User: What is the target, and where does the binder sit on it?

Expert: It is a HicA family toxin from a type II toxin-antitoxin system of Hymenobacter. The binder, a nanobody, is modelled against several strands and adjoining loop residues that mix positive, negative and hydrophobic side chains. All structures and binding outcomes here are in silico predictions, not measurements.

User: These are the sequences, numbered sequentially along each chain rather than by an antibody scheme.

Target: MSQRQKFLAQLLAARNASTLSFLTLCSLLRAMGFAERVRGSHHIYTKEGVEEIINLQPAPGGTVKPYQAKQVREILIRYQLTDHGQDDPES

Starting nanobody: QVQLVESGGGLVQAGGSLRLSCAASGITFSDSYMAWYRQDPGKQRALVARIDDGGSTYYDDSVKGRFTISRDNAKNTVHLQMNSLKPEDTAVYYCNAYEIGPNEYYWGQGTQVTVSS

The two are predicted to dock like this:
């Protein structure tokens, strides 16, 4: 299991967001095909076929804010993006 | 206070065109994503088109090639040019603004578009 797949599994399992790296979450979203735009501390993600805009800001220590982890998890489940580990080809 | 005011809706025959406009006030328009959603009878509101603060656009597959979203930052307006209209495009169309800084969405009251055969 790749590091990205391990991170995705932690995100989906609703683990404590303070153990989730903000930059790793950003990398995961880009790997899933989300386009990123940065505006100040905001990292904004959009994807064709996904209606919601994901707007992330890091928590202190470079971790993920709990409500943002929940929001991202719900979007990934709703749009069936939970099995798209793009950095781990069936390799 | 944020206000989004739609105009340009109405009744049109299939194959016709309409141009929707939305005037925004009370937001930082140049730092906002603007969008049009529509709500079919009995269904949930769905995204039709979006234009980001830099002018890049997204379209639902059902409207690609027929609808064009544009924005005028000097006038704080967003437009939806709807060509080759079909009865399936009949819906209430809502202007939507997403303001990046506050991380908040705002909605207009909607304008009815009815496409008759």
């Amino acid at each position: 299991m790749s590091q990205r797949q391990k991170f995705l599994a932690q995100l989906l399992a609703a683990r404590n967001a303070s153990t989730l790296s903000f930059l790793t979450l950003c990398s995961l979203l880009r790997a899933m095909g989300f386009a990123e735009r940065v505006r100040g501390s905001h990292h904004i993600y959009t994807k064709e076929g996904v209606e919601e805009i994901i707007n992330l800001q890091p928590a202190p220590g470079g971790t993920v804010k709990p409500y943002q982890a929940k929001q991202v998890r719900e979007i990934l489940i709703r749009y069936q993006l939970t099995d798209h580990g793009q950095d781990d080809p069936e390799s | 206070q944020v206000q989004l005011v739609e105009s340009g809706g109405g009744l049109v025959q299939a194959g016709g065109s309409l141009r929707l406009s939305c005037a925004a006030s009370g937001i930082t328009f140049s730092d906002s994503y603007m969008a049009w959603y529509r709500q079919d009878p009995g269904k949930q509101r769905a995204l039709v088109a979006r234009i980001d603060d830099g002018g890049s656009t997204y379209y639902d597959d059902s409207v690609k090639g027929r609808f064009t979203i544009s924005r005028d930052n000097a006038k704080n307006t967003v437009h939806l040019q709807m060509n080759s209209l079909k009865p399936e495009d009949t819906a209430v169309y809502y202007c939507n603004a997403y303001e990046i800084g506050p991380n908040e969405y705002y909605w207009g009251q909607g304008t009815q578009v009815t496409v008759s055969s």

How do they meet?

Expert: The binder's Asp52 and Asp53 form salt bridges with target Arg37, and Asp53 also pairs with target Arg39. Binder Tyr33, Arg50, Tyr98 and Ile100 cover a patch formed by the target's His42, Ile44 and Ile53. Binder Leu47, Tyr58 and Lys64 meet the target loop carrying Glu48 and Glu51. This design is the current lead, and each trial builds on whichever design holds that place.

User: Does a binder with G54L, G101L and N103T show enhanced predicted affinity over the current lead?

Expert: No, diminished. Gly54 in CDR2 only grazes target Arg37, while Gly101 and Asn103 in CDR3 brush target His42 and Asn55. The variant has no reliable docking position. Replacing glycines may restrict the loops' shapes, but the three substitutions cannot be separated.

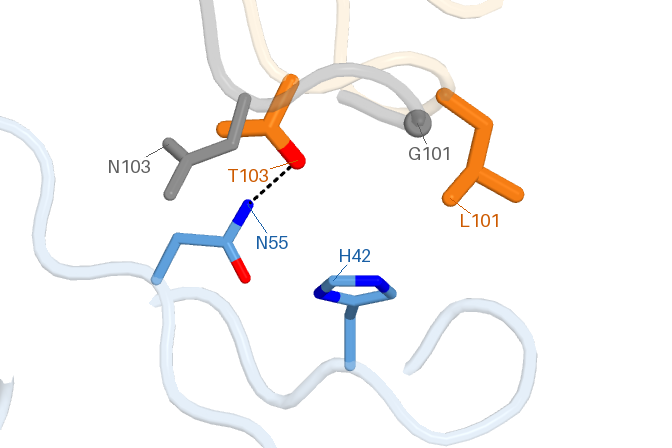
N103T and G101L near target His42 and Asn55, with old side chains gray, new ones orange and target residues blue. Only one of the repeated predictions is pictured each time, with dashes for its possible hydrogen bonds; the text counts only contacts that most of the models share.

User: Would R50L with Y98L be predicted to bind weaker or stronger?

Expert: Much weaker, most likely. Arg50 in CDR2 hydrogen-bonds to the backbone of target Glu51, Tyr98 in CDR3 hydrogen-bonds to target Asn55, and both rest against target Ile53. Leucine side chains can make neither bond, and the complex becomes uncertain. Either substitution could be responsible.

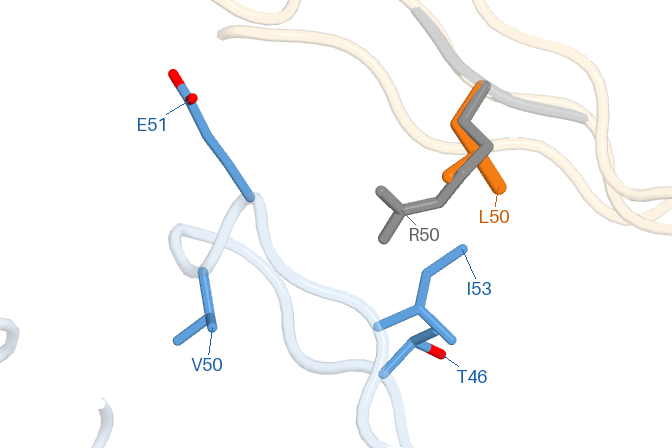
R50L, overlaid on the earlier pose, with target Thr46, Val50, Glu51 and Ile53.

User: If the binder carried R50S, I100H and N103S, would its modelled binding get stronger?

Expert: No, it would weaken sharply, with no dependable pose. Serine is probably too short to replace Arg50's contacts. Histidine also puts a polar ring where CDR3's Ile100 lies against target His42 and Ile44. The effect of changing the lightly engaged Asn103 is hidden among these.

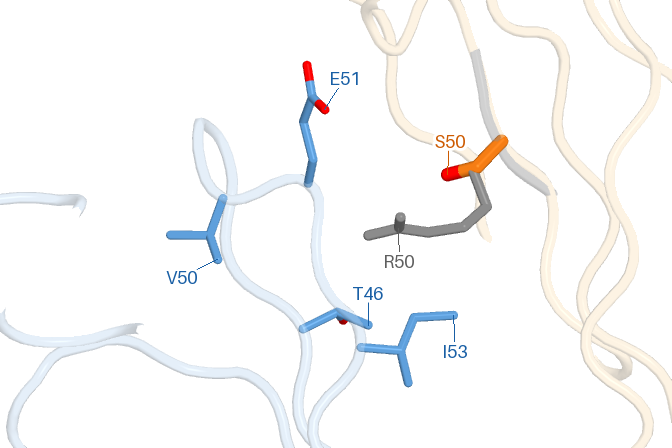
R50S, superimposed on the earlier pose, with target Thr46, Val50, Glu51 and Ile53.

User: What is the expected binding outcome of T28D, G54E and E99D?

Expert: Probably diminished binding. Thr28 in CDR1 and Glu99 in CDR3 have no lasting contact with the target, and Gly54 only skims target Arg37. An acid near that arginine sounds attractive, yet the variant cannot be placed with confidence. The contacts do not explain why.

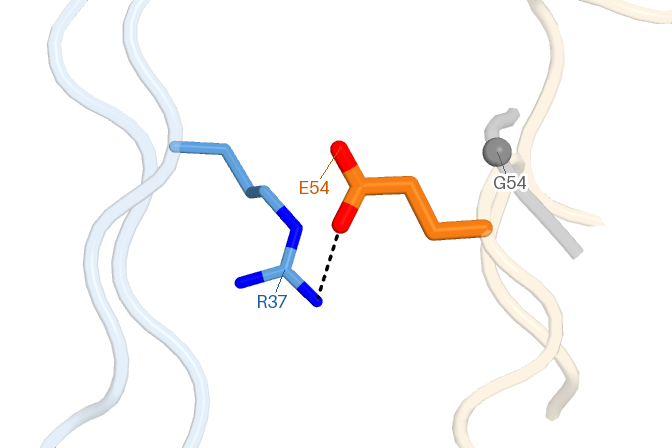
G54E beside target Arg37.

User: Does Y98V alone enhance predicted affinity?

Expert: No, it is greatly diminished, and the binding position becomes unclear. Valine has neither the ring that covers target Ile53 nor the hydroxyl that reaches target Asn55. This single substitution suggests that a small hydrophobic side chain cannot fill the space.

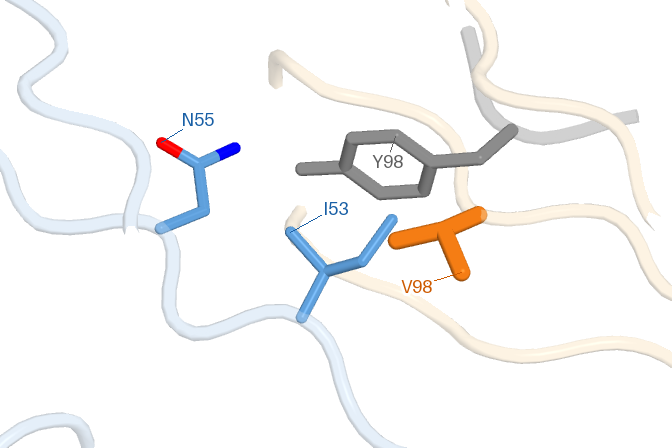
Y98V with target Ile53 and Asn55.

User: Would Y33D, D52N and Y98F together be expected to bind weaker or stronger?

Expert: Stronger, most likely, and this becomes the current lead. In CDR1, position 33 gives up contact with target Ile44, keeps target Ile53 and gains a salt bridge to target Arg37. In CDR2, Asn52 still leans on that arginine but loses the salt bridge, so the pairing charge effectively moves.

Phe98 trades the hydrogen bond to target Asn55 for close contact and stays against target Ile53, while binder Asn103 picks up a bond to Asn55. The ring at 98 thus seems more important than its hydroxyl, though no one substitution can take the credit.

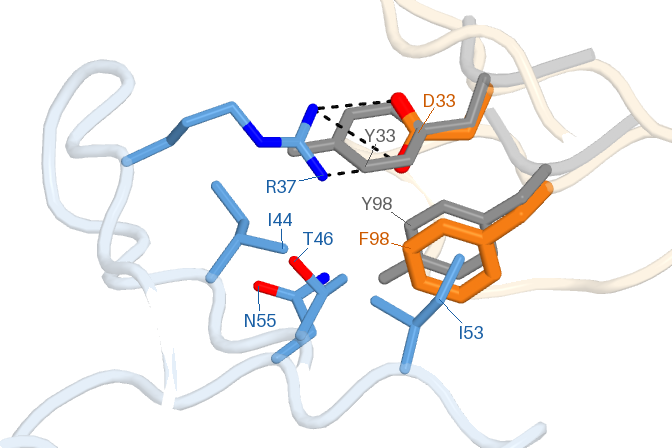
Y33D and Y98F with target Arg37, Ile44, Thr46, Ile53 and Asn55.

User: If the binder carried I100V, would predicted binding get stronger?

Expert: No, it would weaken greatly. In the current lead, Ile100 touches target Arg39, His42 and Ile44, and its backbone hydrogen-bonds to target Asn55. Valine, one carbon smaller, keeps everything except Arg39. That little extra reach appears to matter.

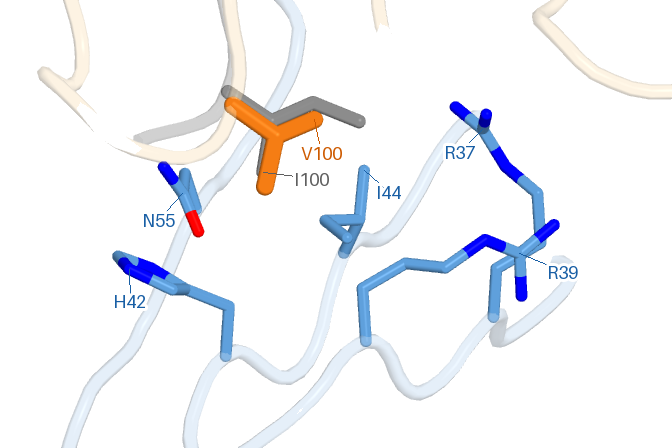
I100V with target Arg37, Arg39, His42, Ile44 and Asn55.

User: What is the expected outcome of R50N?

Expert: Probably much diminished binding, with no trustworthy pose. Asparagine can donate hydrogen bonds, but it is uncharged and likely too short to lie along target Ile53 and reach the backbone of target Glu51. Polarity alone does not seem to replace arginine.

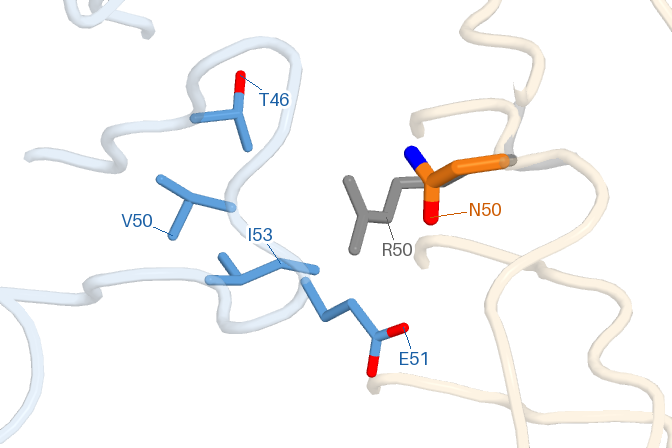
R50N, laid over the earlier pose, with target Thr46, Val50, Glu51 and Ile53.

User: Does the variant with Y58H and Y105F show enhanced modelled affinity?

Expert: No, it is greatly diminished. In CDR2, His58 still rests on target Glu48, as the larger tyrosine does. In CDR3, Phe105 lacks the hydroxyl that bonds to the backbone of target Ile53, and it loses steady contact. That bond is the visible loss, but the change at 58 could matter as much or more.

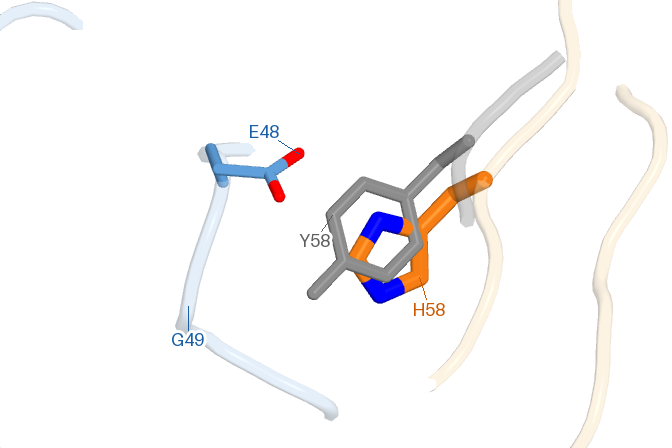
Y58H beside target Glu48 and Gly49.

User: Would N103S with Y105H be predicted to bind weaker or stronger?

Expert: Stronger, most likely, so both enter the current lead. Ser103 keeps the hydrogen bond to target Asn55 with less surrounding contact than asparagine. His105 loses the bond to target Ile53's backbone and makes no persistent contact. These contacts do not account for the gain. They do suggest that Tyr105's bond is dispensable, which shifts suspicion in the previous trial toward Y58H.

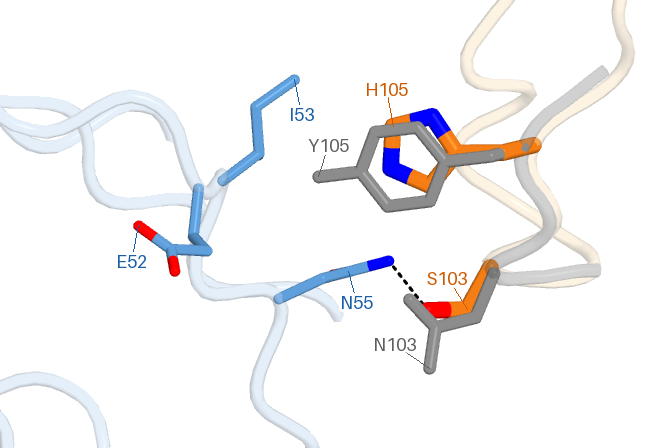
N103S and Y105H with target Glu52, Ile53 and Asn55.

User: If the binder carried R50V, D53E and Y58R, would it be expected to bind more strongly?

Expert: No, it would weaken severely, and no convincing complex emerges. Valine cannot supply Arg50's hydrogen bond. Glutamate keeps the charge of CDR2's Asp53 but may shift it relative to target Arg37 and Arg39, and arginine replaces the ring against target Glu48. Given R50N, losing Arg50 could be enough, so this says little about the other two.

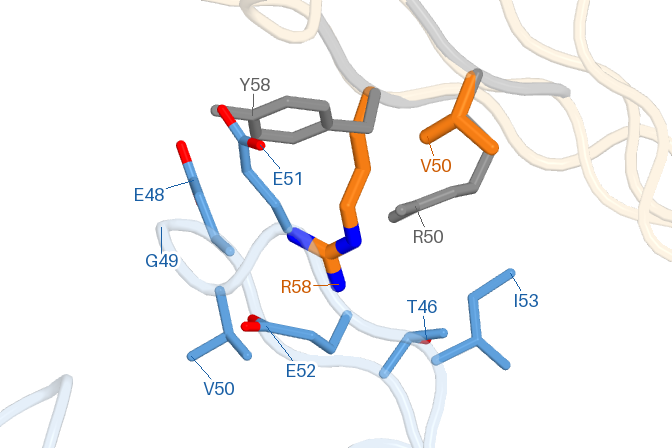
Y58R and R50V, overlaid on the earlier pose, with target Thr46 and Glu48 through Ile53.

User: What binding outcome is predicted for D33G, N52L and Y58H?

Expert: Probably far poorer binding, with the orientation left unresolved. Glycine removes the side chain that pairs with target Arg37 and touches target Ile53. Leucine puts a nonpolar group beside that arginine, and histidine again shrinks the ring at target Glu48. Any of these could contribute.

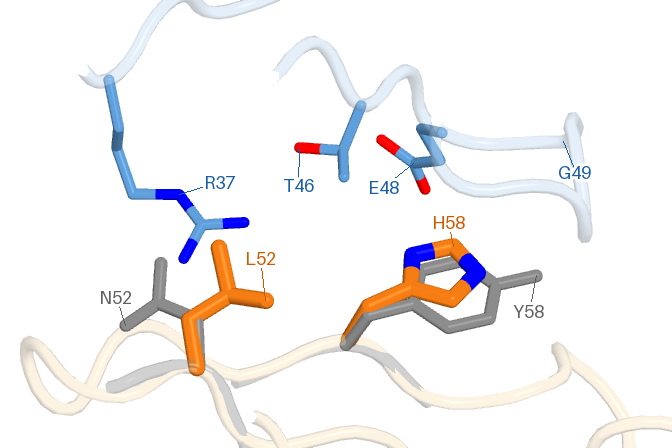
Y58H and N52L, superimposed on the earlier pose, with target Arg37, Thr46, Glu48 and Gly49.

User: Does G101S enhance predicted affinity over the current lead?

Expert: No, it is sharply diminished. Gly101 now makes a backbone hydrogen bond to target His42, whereas serine loses it and hardly reaches that residue. Glycine can adopt backbone angles that other residues disfavor, which may be what lets CDR3 make this bond.

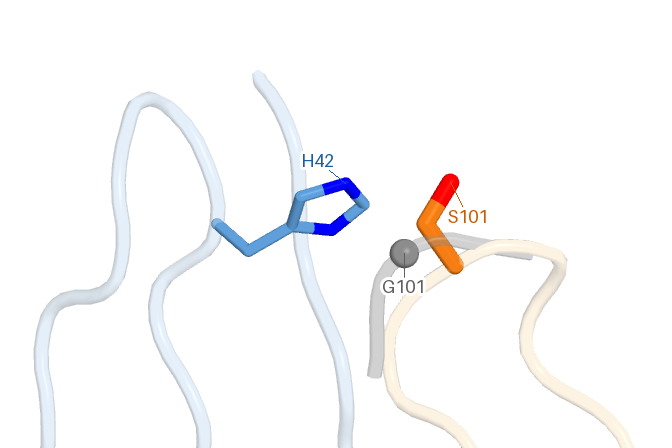
G101S beside target His42.

User: Would R50L by itself be expected to bind weaker or stronger?

Expert: Much weaker, most likely, and the model settles on no clear pose. Leucine could in principle cover target Ile53, but its side chain cannot bond to target Glu51's backbone. Together with R50N, this suggests that the position needs both length and a polar, probably charged, tip.

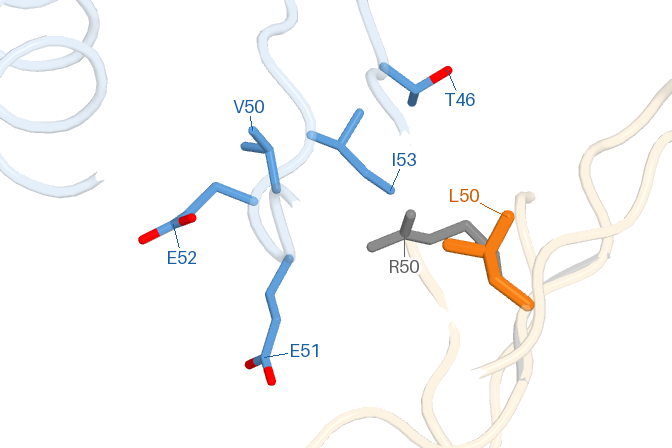
R50L, laid over the earlier pose, with target Thr46 and Val50 through Ile53.

User: If the binder carried N52T, would modelled binding get stronger?

Expert: Yes, it would get stronger, and Thr52 joins the current lead. Threonine sits against target Arg37 just as asparagine does. The new contacts appear at binder Tyr58, which now hydrogen-bonds to target Thr46 and nestles against Thr46 and Lys47 as well as Glu48. The compact, branched threonine may help CDR2 settle closer to the target.

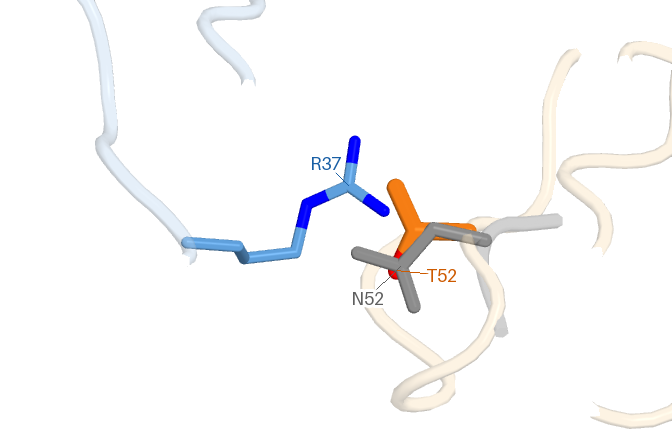
N52T beside target Arg37.

User: What is the expected outcome of I100T with S103N?

Expert: Probably greatly diminished binding. Thr100 keeps target His42, Ile44 and the backbone bond to Asn55, but loses target Arg39. Asn103 bonds to target Asn55 as serine does. The resemblance to I100V points toward the shorter side chain at 100, although the two substitutions are not separated here.

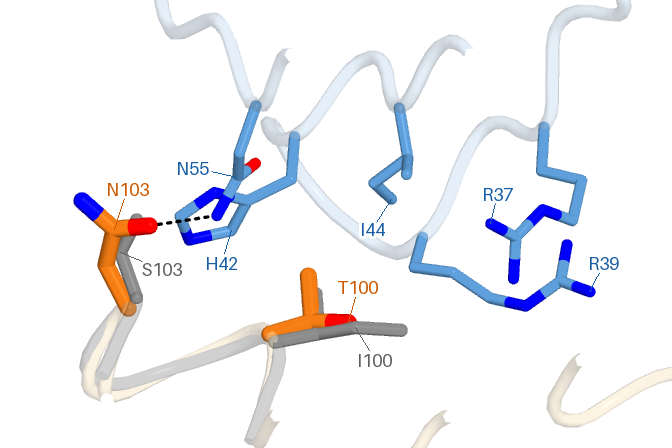
I100T and S103N with target Arg37, Arg39, His42, Ile44 and Asn55.

User: Does the variant with Y58N and F98Y show enhanced predicted affinity?

Expert: No, diminished. Asn58 loses tyrosine's hold on target Thr46 and Lys47 and only grazes Glu48. Tyr98 stays against target Ile53 and regains its hydrogen bond to target Asn55. The lost contacts at 58 are the likelier cause, but that remains an inference.

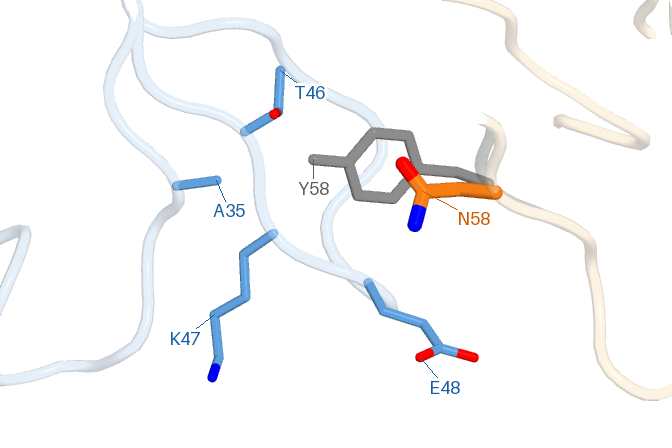
Y58N with target Ala35, Thr46, Lys47 and Glu48.

User: Which design comes out best overall?

Expert: The one carrying Y33D, D52T, Y98F, N103S and Y105H relative to the start. It is predicted to bind far better than the starting nanobody, with a confidently modelled interface.

Final nanobody: QVQLVESGGGLVQAGGSLRLSCAASGITFSDSDMAWYRQDPGKQRALVARITDGGSTYYDDSVKGRFTISRDNAKNTVHLQMNSLKPEDTAVYYCNAFEIGPSEHYWGQGTQVTVSS

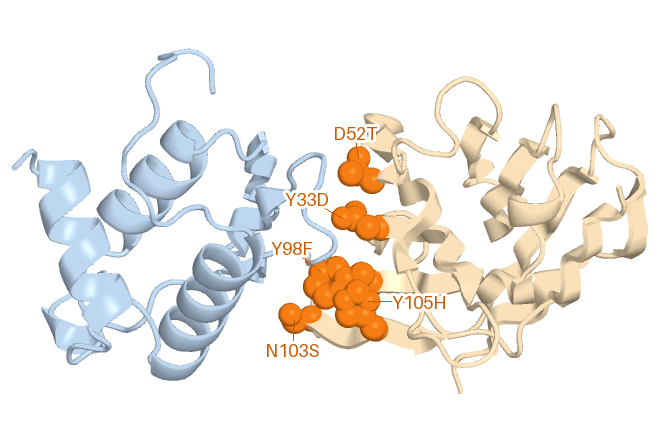
The whole final complex, with the target pale blue, the binder pale orange and side chains that differ from the start as orange spheres.

User: What does this target want from a binder?

Expert: The predictions favor acids at binder positions 33 and 53, facing the target's Arg37 and Arg39, with a compact, neutral threonine at 52. Around target Ile53 they favor the long Arg50, which also bonds to target Glu51's backbone, and an aromatic ring at 98.

In CDR3, they favor isoleucine at 100 to span target Arg39, His42 and Ile44, glycine at 101 for the backbone bond to His42, and a small hydrogen-bonding residue at 103 for target Asn55. Position 105 needs no steady contact. In CDR2, tyrosine at 58 suits the target stretch from Thr46 to Glu48. Framework Leu47 and Lys64 engage target Glu51 and Glu48 respectively, and binder Asp61 sits near Glu48's like charge, but these three are untested.

The predictions argue most clearly against replacing Arg50, shortening Ile100, removing the ring at 98 or adding a side chain at 101. Replacing Tyr58 or Gly54 also looks unfavorable, though that evidence comes only from combined substitutions.